Antibody variants against a cupin type-2 domain-containing protein

The surface covered by this antibody Fv on its target, a cupin type-2 domain-containing protein, combined short helices, strands bearing charged side chains, and the loops around them. Structures and binding outcomes alike were computed predictions, unsupported by any affinity measurement.

Target sequence: MPDDQPCRPIALPAASAPPRTKPSNYPEPFFSRMAGREKRPLGDLFGLRNFGVNLTRLVPGGESALLHRHSRQDEFVYILEGEPTLVTDQGEVALSPGHCAGFPAGGVAHQLVNRTGRDVVYLEIGDRTPGDEGSYPHDDLQATLGPDGKWIFTHKDGQPY

Starting antibody: VH: QVQLVQSGAEVKKPGASVKVSCKAFGYKDIYALIHWVRQAPGQGLEWVGWISPRFDLTNYAQKFQGRVTMTRDTSISTAYMELSRLRSDDTAVYYCARTSYSPYTLAIWGQGTMVTVSS VL: DIQMTQSPSSVSASVGDRVTIACRASESIYDFFNWYQQRPGKAPQLLIYAAIDLQSGVPSRFSGSGSGTDFTLTINSLQPEDFATYYCQQSSGTPWTFGGGTKLEIK

The predicted pose of the binder on its target:
């Protein structure tokens, strides 16, 4: 039967997904801070629209993001390899393969930090609820999700970077 | 754009130590791993190890374990590789290299430092 | 350690030729695989990363293919500046390892 439409894959090895070519949307000086992170968008390869799924790697010393929370979007992570530290504004938790963590909107600020000499690999899932804001307890940064789905970053006083 | 500039050539006797420096210019480069790779005359490339910008993390190829020490001074954006108990087969050009947009590539290389070990 | 077996060790070719260089990993490394070009007396330069992606500024006559264990660098329509040594490299696990190199010489 002829195929008149482009086909999305139904399944593929996650490691074969291409990496993002730009490592971060953060402005400097925070862009450079993401140098130890590689994201591979998985969900987009399958045409998922309501949430993102990434296979994310942190080299030794790498961070998943700045310590942050979302006003409207939920996040979930599942550790596949390595032993990251989950850092929150209420404490730290050592994680290992098979651990998972969920971050409801309005919950604790969070990030993963690789304090070990081995790579960390994890699945990262986040929904795409519109009208979201990102807040950063330790950094002069705030984020607003624009109507086009792109994040807009400013100083906490609203001035652009 | 980031540039890596290494210290000058060195001539050493067997049993001595050498310390090669690698200074980064451009953006303040304190987040990427710095890798060290060597190349003996007429030979291929050999990975020596890396140093992380954070938490005093290093990883050395087993062949160099116990003889190599990598350090970093982030205040001057400089990494160092020290190789001790030098042998004649340590004669090589020593390169520092770092990642760029991907942490799994050596996108930016220093010019190399020739270390000659001879009696 | 992950061993990278590169072939051929040298190749003679003329300007305009198509050249293919192979590299095999001793275990699956997915696409944690890079190609470097080294001109005489110079530091290596990243050519291809993630097995298939061209580094910025690399001409489109270079292409990479493969995943898992078997990788290939292809140079279409060889130019005078392409006569150099080419190294494959895996970054899947430490120690990071290089192939033995392929010296591309003018015929």

Numbering was sequential along each chain. Antibody residues were labelled heavy or light, and all others belonged to the target. Each variant was made from and compared with the current lead, initially the starting antibody.

The first variant paired heavy Tyr104Arg in CDR-H3 with light Phe32Arg in CDR-L1. The tyrosine had rested against target Glu38, Arg57, Val59 and Asp119, hydrogen bonding to the last, while the phenylalanine lay on Arg57. The variant was predicted to bind more weakly. It could not be placed reliably on the target, but adding positive charges near Arg57 plausibly caused repulsion.

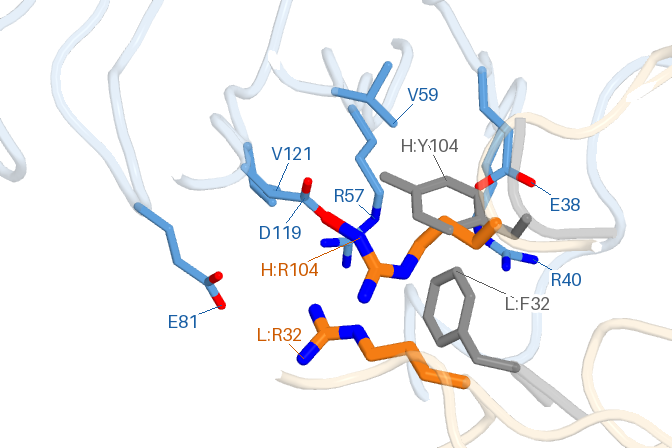
Heavy Tyr104Arg and light Phe32Arg with target Glu38, Arg40, Arg57 and Asp119, showing old side chains in gray, new ones in orange and target residues in blue. In every panel, a dashed line is a polar contact in that particular model; a bond that most other predictions lack is treated as absent in the text.

Heavy Tyr31Leu in CDR-H1 was combined with heavy Ser102Gly in CDR-H3. The tyrosine had covered Ser32 and Arg33 on a target helix, and the serine had only grazed Glu38. The result was expected to be a much weaker binder. No dependable pose emerged, although lost helix contact and a more flexible CDR-H3 were both possible causes.

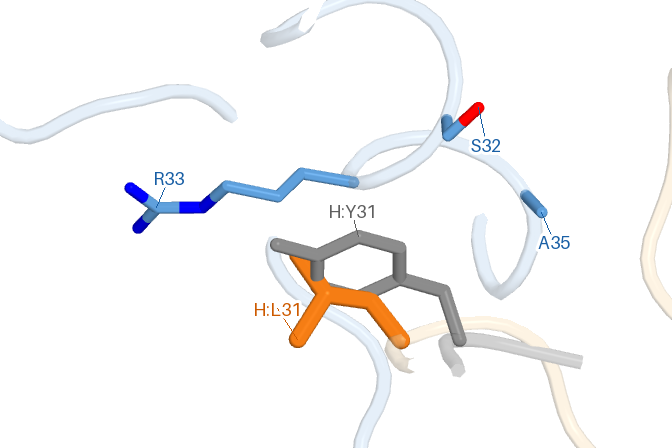
Heavy Tyr31Leu with target Ser32, Arg33 and Ala35.

Heavy Tyr31Leu was then made alone, again replacing the ring over target Ser32 and Arg33. Predicted binding was weaker, though the drop was smaller than for the pair. The new contacts were uncertain, but a branched leucine probably covered the helix less well than a flat ring. The comparison suggested that heavy Ser102Gly had added a cost of its own.

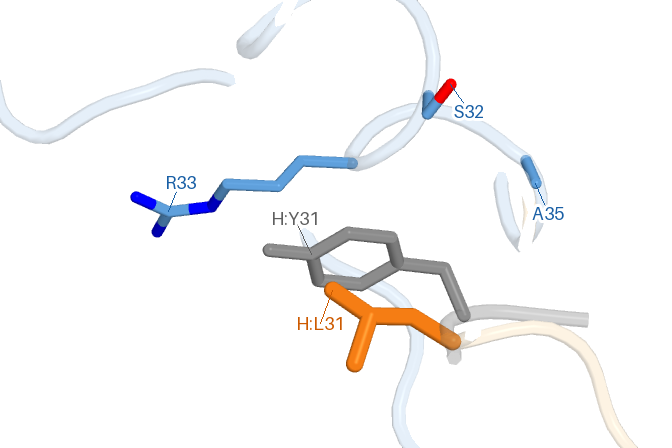
The single swap heavy Tyr31Leu beside target Ser32, Arg33 and Ala35.

Heavy Leu33Gln changed a CDR-H1 residue that touched Val59 in a target loop. This variant was predicted to bind more weakly. Its position on the target was unresolved, but a polar amide would likely be a poorer partner than leucine for a valine side chain, which offers no hydrogen bonds in exchange for displaced water.

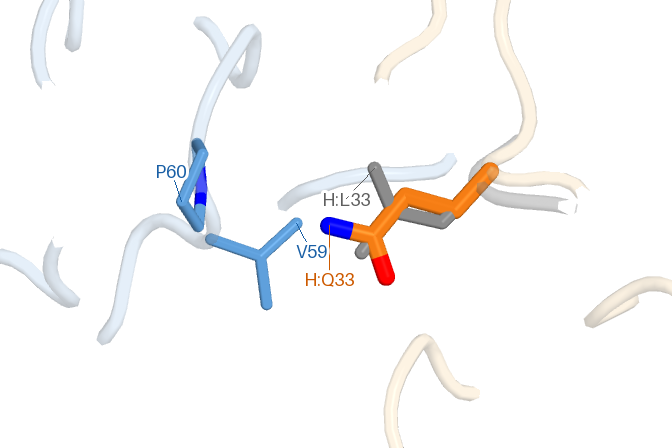
Heavy Leu33Gln with target Val59 and Pro60.

Light Phe32Tyr added a hydroxyl to the ring lying against target Arg57. The variant was predicted to bind much more tightly and became the current lead. The tyrosine leaned on Glu38 and formed hydrogen bonds with Glu38, Arg40 and Arg57. A hydroxyl can both donate and accept such bonds, which probably explained its fit among these oppositely charged strand residues.

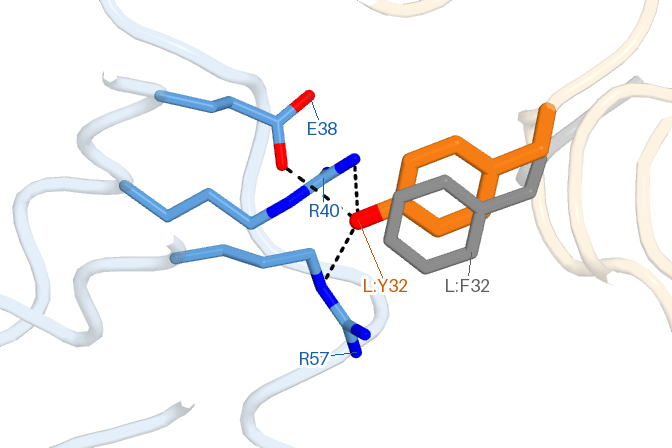
Light Phe32Tyr with target Glu38, Arg40 and Arg57.

The next variant carried heavy Tyr31Asn, at the contact with target Ser32 and Arg33, and light Tyr32Phe, at the hydrogen bonds to Glu38, Arg40 and Arg57. It was expected to be a far weaker binder. The asparagine touched Arg33 and hydrogen bonded to its backbone and to Glu63, while heavy Arg54 lost its bond to the Gly61 backbone. The phenylalanine retained only contact with Arg57. Removing the light-chain hydroxyl could have accounted for much of the decline, leaving the asparagine's effect unclear.

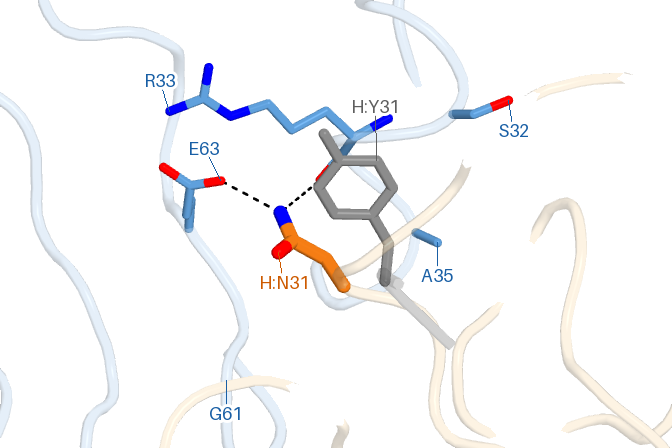
Heavy Tyr31Asn with target Ser32, Arg33, Gly61 and Glu63.

Heavy Pro103Val replaced a CDR-H3 proline nestled against target Gly36, Arg37, Glu38 and Val59. Much weaker binding was predicted, and no trustworthy model of the complex resulted. Proline restricts the backbone, so it may have held the loop in a shape that valine, despite its similar size, could not maintain.

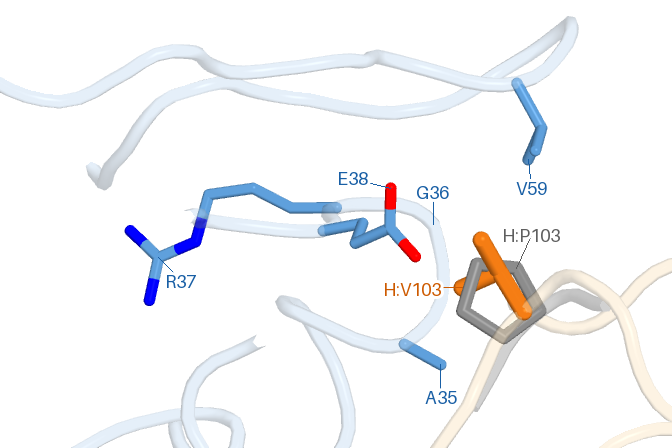
Heavy Pro103Val with target Gly36, Arg37, Glu38 and Val59.

Heavy Leu33Phe and heavy Tyr104Lys altered residues that both met target Val59. The tyrosine also contacted Glu38 and Arg57 and hydrogen bonded to Asp119. This combination was predicted to bind far more weakly. With the pose unsettled, crowding by the phenylalanine and a lysine charge near Arg57 remained possible explanations that could not be separated.

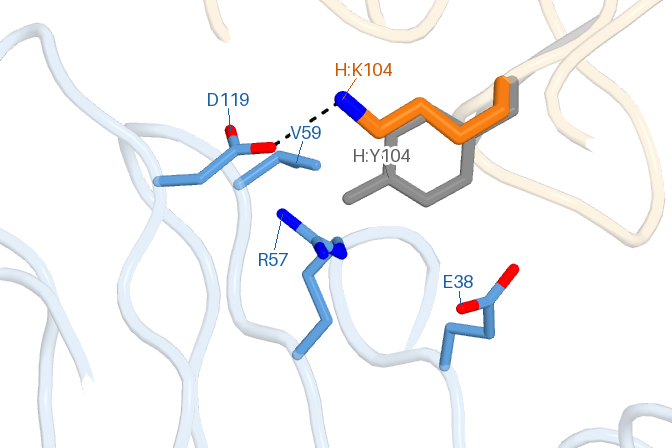
Heavy Tyr104Lys with target Glu38, Arg57, Val59 and Asp119.

Light Tyr32Trp put a larger aromatic group where tyrosine had bonded to target Glu38, Arg40 and Arg57. A much weaker binder was expected. Its contacts could not be assigned, but tryptophan is bulkier and lacks a hydroxyl, so the site appeared to need more than aromatic character.

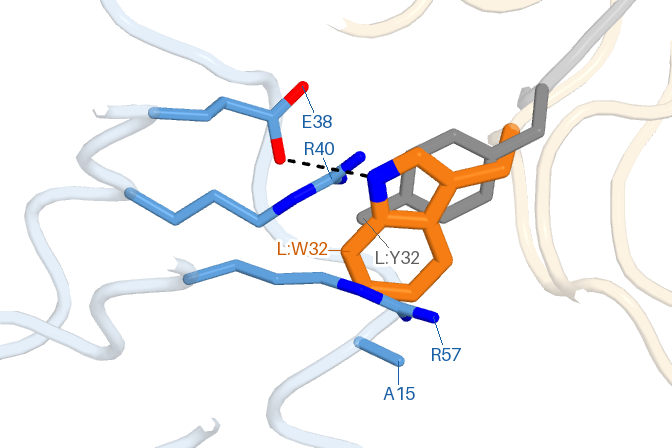
Light Tyr32Trp with target Ala15, Glu38, Arg40 and Arg57.

Heavy Leu57Ser in CDR-H2 was tested with light Tyr32Asn. The leucine had lain against target loop residues Pro60, Arg115 and Thr116, and the tyrosine had engaged Glu38, Arg40 and Arg57. The pair was predicted to bind much more weakly and yielded no reliable pose. Both replacements were shorter, so serine may have given up nonpolar contact while asparagine fell short of the charged cluster.

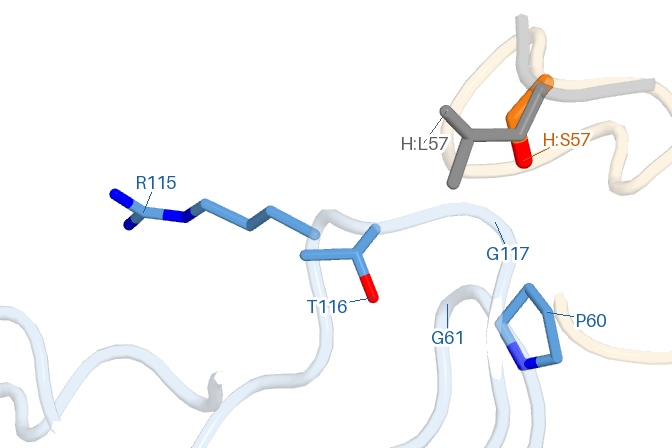
Heavy Leu57Ser, with the variant laid onto the earlier design's pose, beside target Pro60, Arg115 and Thr116.

Heavy Ala32Phe in CDR-H1 accompanied heavy Ser100Gly in CDR-H3. The alanine had made no consistent target contact, and the serine had just brushed Ala35. This variant was expected to be a stronger binder, and both swaps entered the current lead. The phenylalanine settled against target Ser32 and Ala35, while the glycine kept a marginal contact with Ala35. Heavy Tyr101 gained contact and a hydrogen bond with target Ser32, although heavy Leu33 lost contact with Val59. The ring may have filled unused space beside the helix while glycine let CDR-H3 adjust, but neither swap was tested alone.

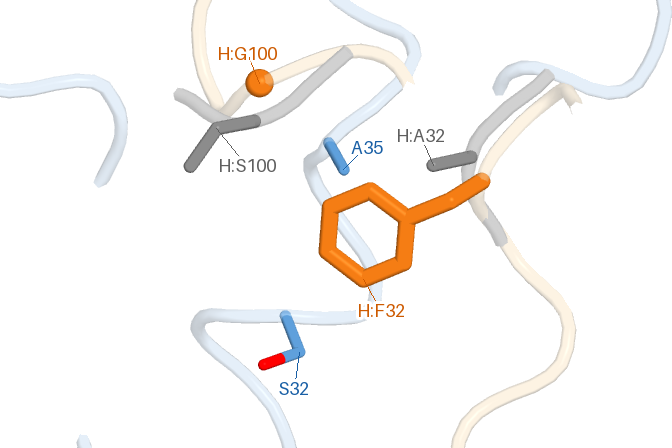
Heavy Ala32Phe and heavy Ser100Gly with target Ser32 and Ala35.

Heavy Tyr31Phe and heavy Tyr104Arg followed. The first tyrosine had covered target Ser32 and Arg33, and the second had contacted Glu38, Arg57 and Val59 while bonding to Asp119. Predicted binding fell sharply. The phenylalanine preserved the helix contacts, and the arginine formed a salt bridge with Asp119 but sat against the like-charged Arg57. Heavy Leu33 regained Val59 and heavy Pro103 regained Glu38, whereas light Tyr32 lost its contact and hydrogen bond with Glu38 and heavy Arg54 stopped resting on Gly61. These changes suggested that disturbing the charged cluster outweighed the salt bridge, although the swaps were not separated.

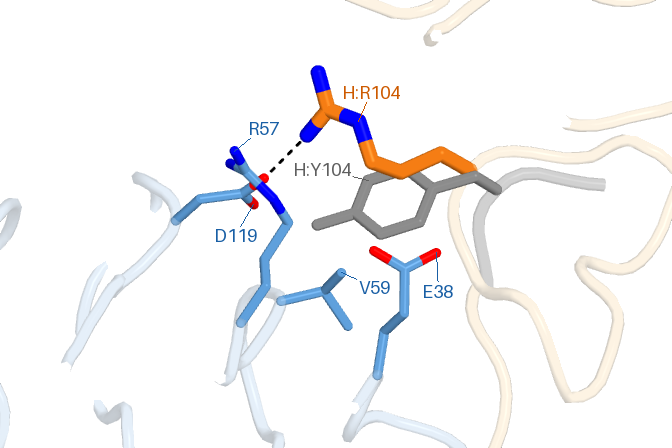
Heavy Tyr104Arg with target Glu38, Arg57, Val59 and Asp119.

Heavy Pro103Arg was paired with light Tyr30Leu in CDR-L1. In the current lead, the proline met target Gly36 and Val59, and the tyrosine met Ala15. The variant was expected to be a far weaker binder. No convincing placement was found. A long, charged residue may have disrupted the close fit of CDR-H3, and loss of the ring over Ala15 may also have contributed.

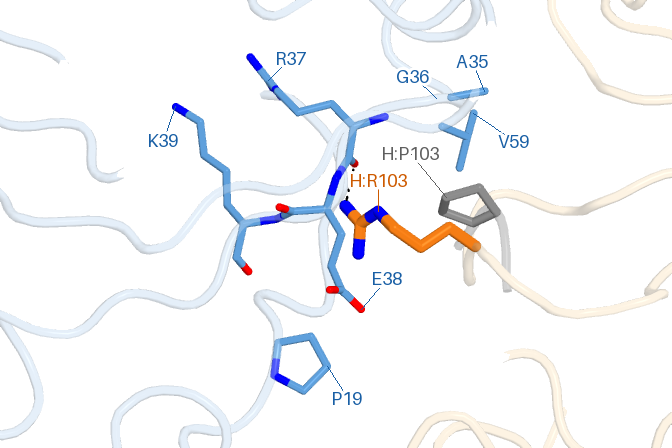
Heavy Pro103Arg with target Gly36, Arg37, Glu38 and Val59.

Heavy Asp29Phe in CDR-H1 and light Asp53Asn in CDR-L2 replaced aspartates that had no persistent contact with the target. The variant was predicted to bind more tightly and became the current lead. The phenylalanine still made no steady contact, and the asparagine only skimmed Thr21. Elsewhere, heavy Leu33 gained contact with Val59, heavy Ser52 with Pro60 and heavy Tyr101 with Ala35, while heavy Tyr101 lost its hydrogen bond to target Ser32. Direct contacts did not explain the gain, which might have reflected reduced negative charge or small loop shifts.

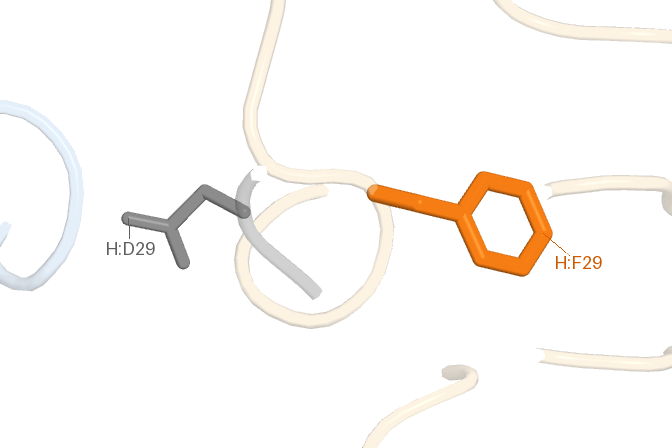
Heavy Asp29Phe, with the old binder laid onto the new pose and no target residue near enough to be drawn.

Light Asp31Asn neutralized a CDR-L1 residue that formed a salt bridge with target Arg40. Predicted binding was essentially unchanged, and the swap was not carried forward. The asparagine hydrogen bonded to Arg40 and to the backbones of Ser16 and Ala17. Contacts also appeared between heavy Pro103 and Glu38, light Tyr32 and Arg40, and light Ala50 and Pro19. Together these apparently offset the missing salt bridge.

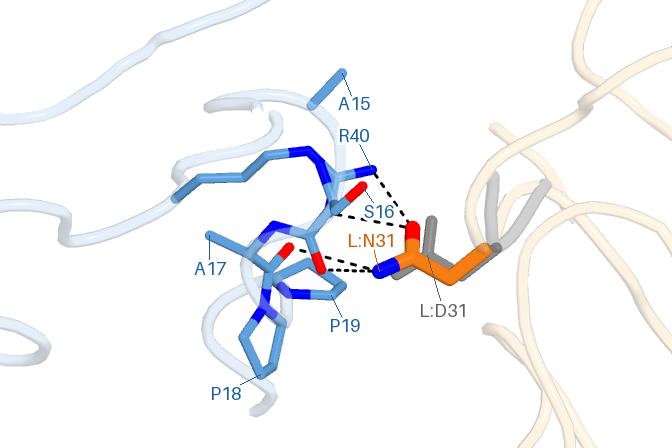
Light Asp31Asn with target Ser16, Ala17, Pro19 and Arg40.

Heavy Ser52Phe and heavy Phe55Leu both lay in CDR-H2. The serine had touched target Pro60 and hydrogen bonded to its backbone, while the phenylalanine had spanned Gly61, Val113 and Arg115. This variant was predicted to bind much more weakly. The new phenylalanine contacted only Gly61 and the leucine only Arg115. Heavy Arg54 lost its bond to the Gly61 backbone, and heavy Leu57 lost Pro60 and Thr116. Rearranging bulk within CDR-H2 probably unseated it from the target loops.

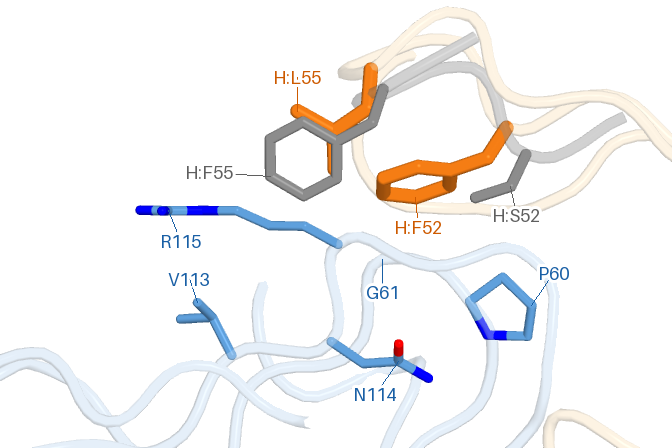
Heavy Ser52Phe and heavy Phe55Leu with target Pro60, Gly61, Val113 and Arg115.

Heavy Phe32Val was combined with heavy Arg54His in CDR-H2. The phenylalanine had rested on target Ser32 and Ala35. The arginine, though close to the like-charged Arg33, had formed a salt bridge with Glu63 and a hydrogen bond to the Gly61 backbone. A much weaker binder was expected. Histidine kept the backbone bond and touched Gly61 and Glu63 but made no salt bridge. Valine scarcely reached Ala35, and heavy Tyr101 lost contact with target Ser32 and Ala35. Both the missing charge pair and the thinner coverage of the helix were plausible causes.

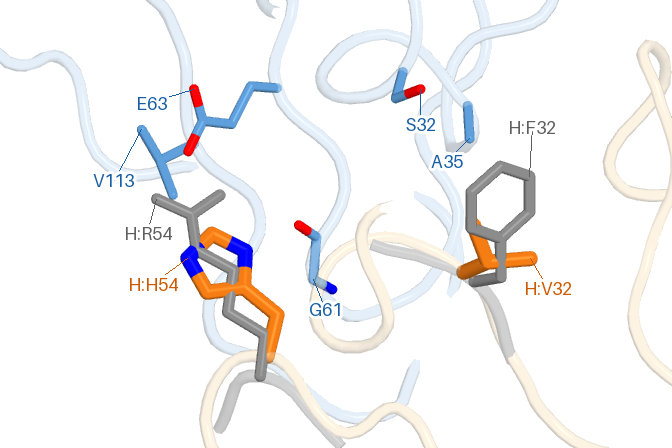
Heavy Phe32Val and heavy Arg54His with target Ser32, Ala35, Gly61 and Glu63.

The best design overall carried heavy Asp29Phe, heavy Ala32Phe, heavy Ser100Gly, light Phe32Tyr and light Asp53Asn. It was predicted to bind much more tightly than the starting antibody, and its interface was modelled with confidence.

Final antibody: VH: QVQLVQSGAEVKKPGASVKVSCKAFGYKFIYFLIHWVRQAPGQGLEWVGWISPRFDLTNYAQKFQGRVTMTRDTSISTAYMELSRLRSDDTAVYYCARTGYSPYTLAIWGQGTMVTVSS VL: DIQMTQSPSSVSASVGDRVTIACRASESIYDYFNWYQQRPGKAPQLLIYAAINLQSGVPSRFSGSGSGTDFTLTINSLQPEDFATYYCQQSSGTPWTFGGGTKLEIK

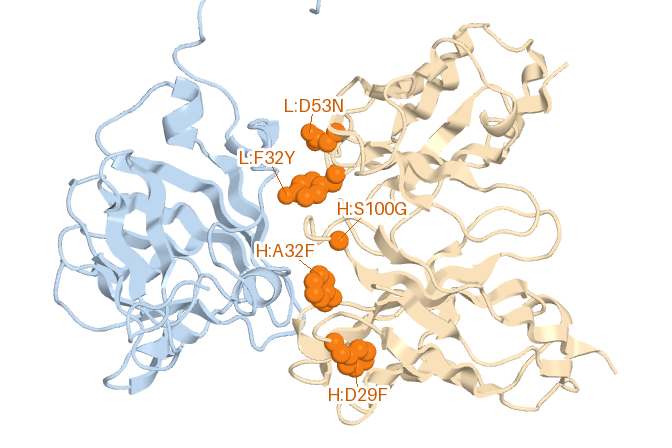
The whole final complex, with the target in pale blue, the antibody in pale orange and side chains that differ from the start as orange spheres.

At the target's charged strands, the predictions favored neutral rings able to form hydrogen bonds. The clearest case was light Tyr32 against Glu38, Arg40 and Arg57, where tyrosine outperformed both phenylalanine and tryptophan. Nearby, they favored heavy Tyr104 reaching Asp119 and a rigid heavy Pro103, while light position 31 accepted either aspartate or asparagine opposite Arg40. Around the helix bearing target Ser32, they favored aromatic coverage by heavy Tyr31 and heavy Phe32, the latter alongside heavy Gly100. At the loops, they favored nonpolar heavy Leu33, heavy Phe55 and heavy Leu57, a small heavy Ser52 at the Pro60 backbone, and a positive heavy Arg54 facing Glu63. Many of these preferences rested on paired swaps, and heavy Trp50 and heavy Tyr101 contacted the target but were never varied. On this computed evidence, the changes to avoid were positive charge near target Arg57, a polar replacement for the leucine at Val59, altered backbone rigidity at heavy positions 102 and 103, added bulk at Pro60, and smaller nonaromatic substitutes for the contacting rings.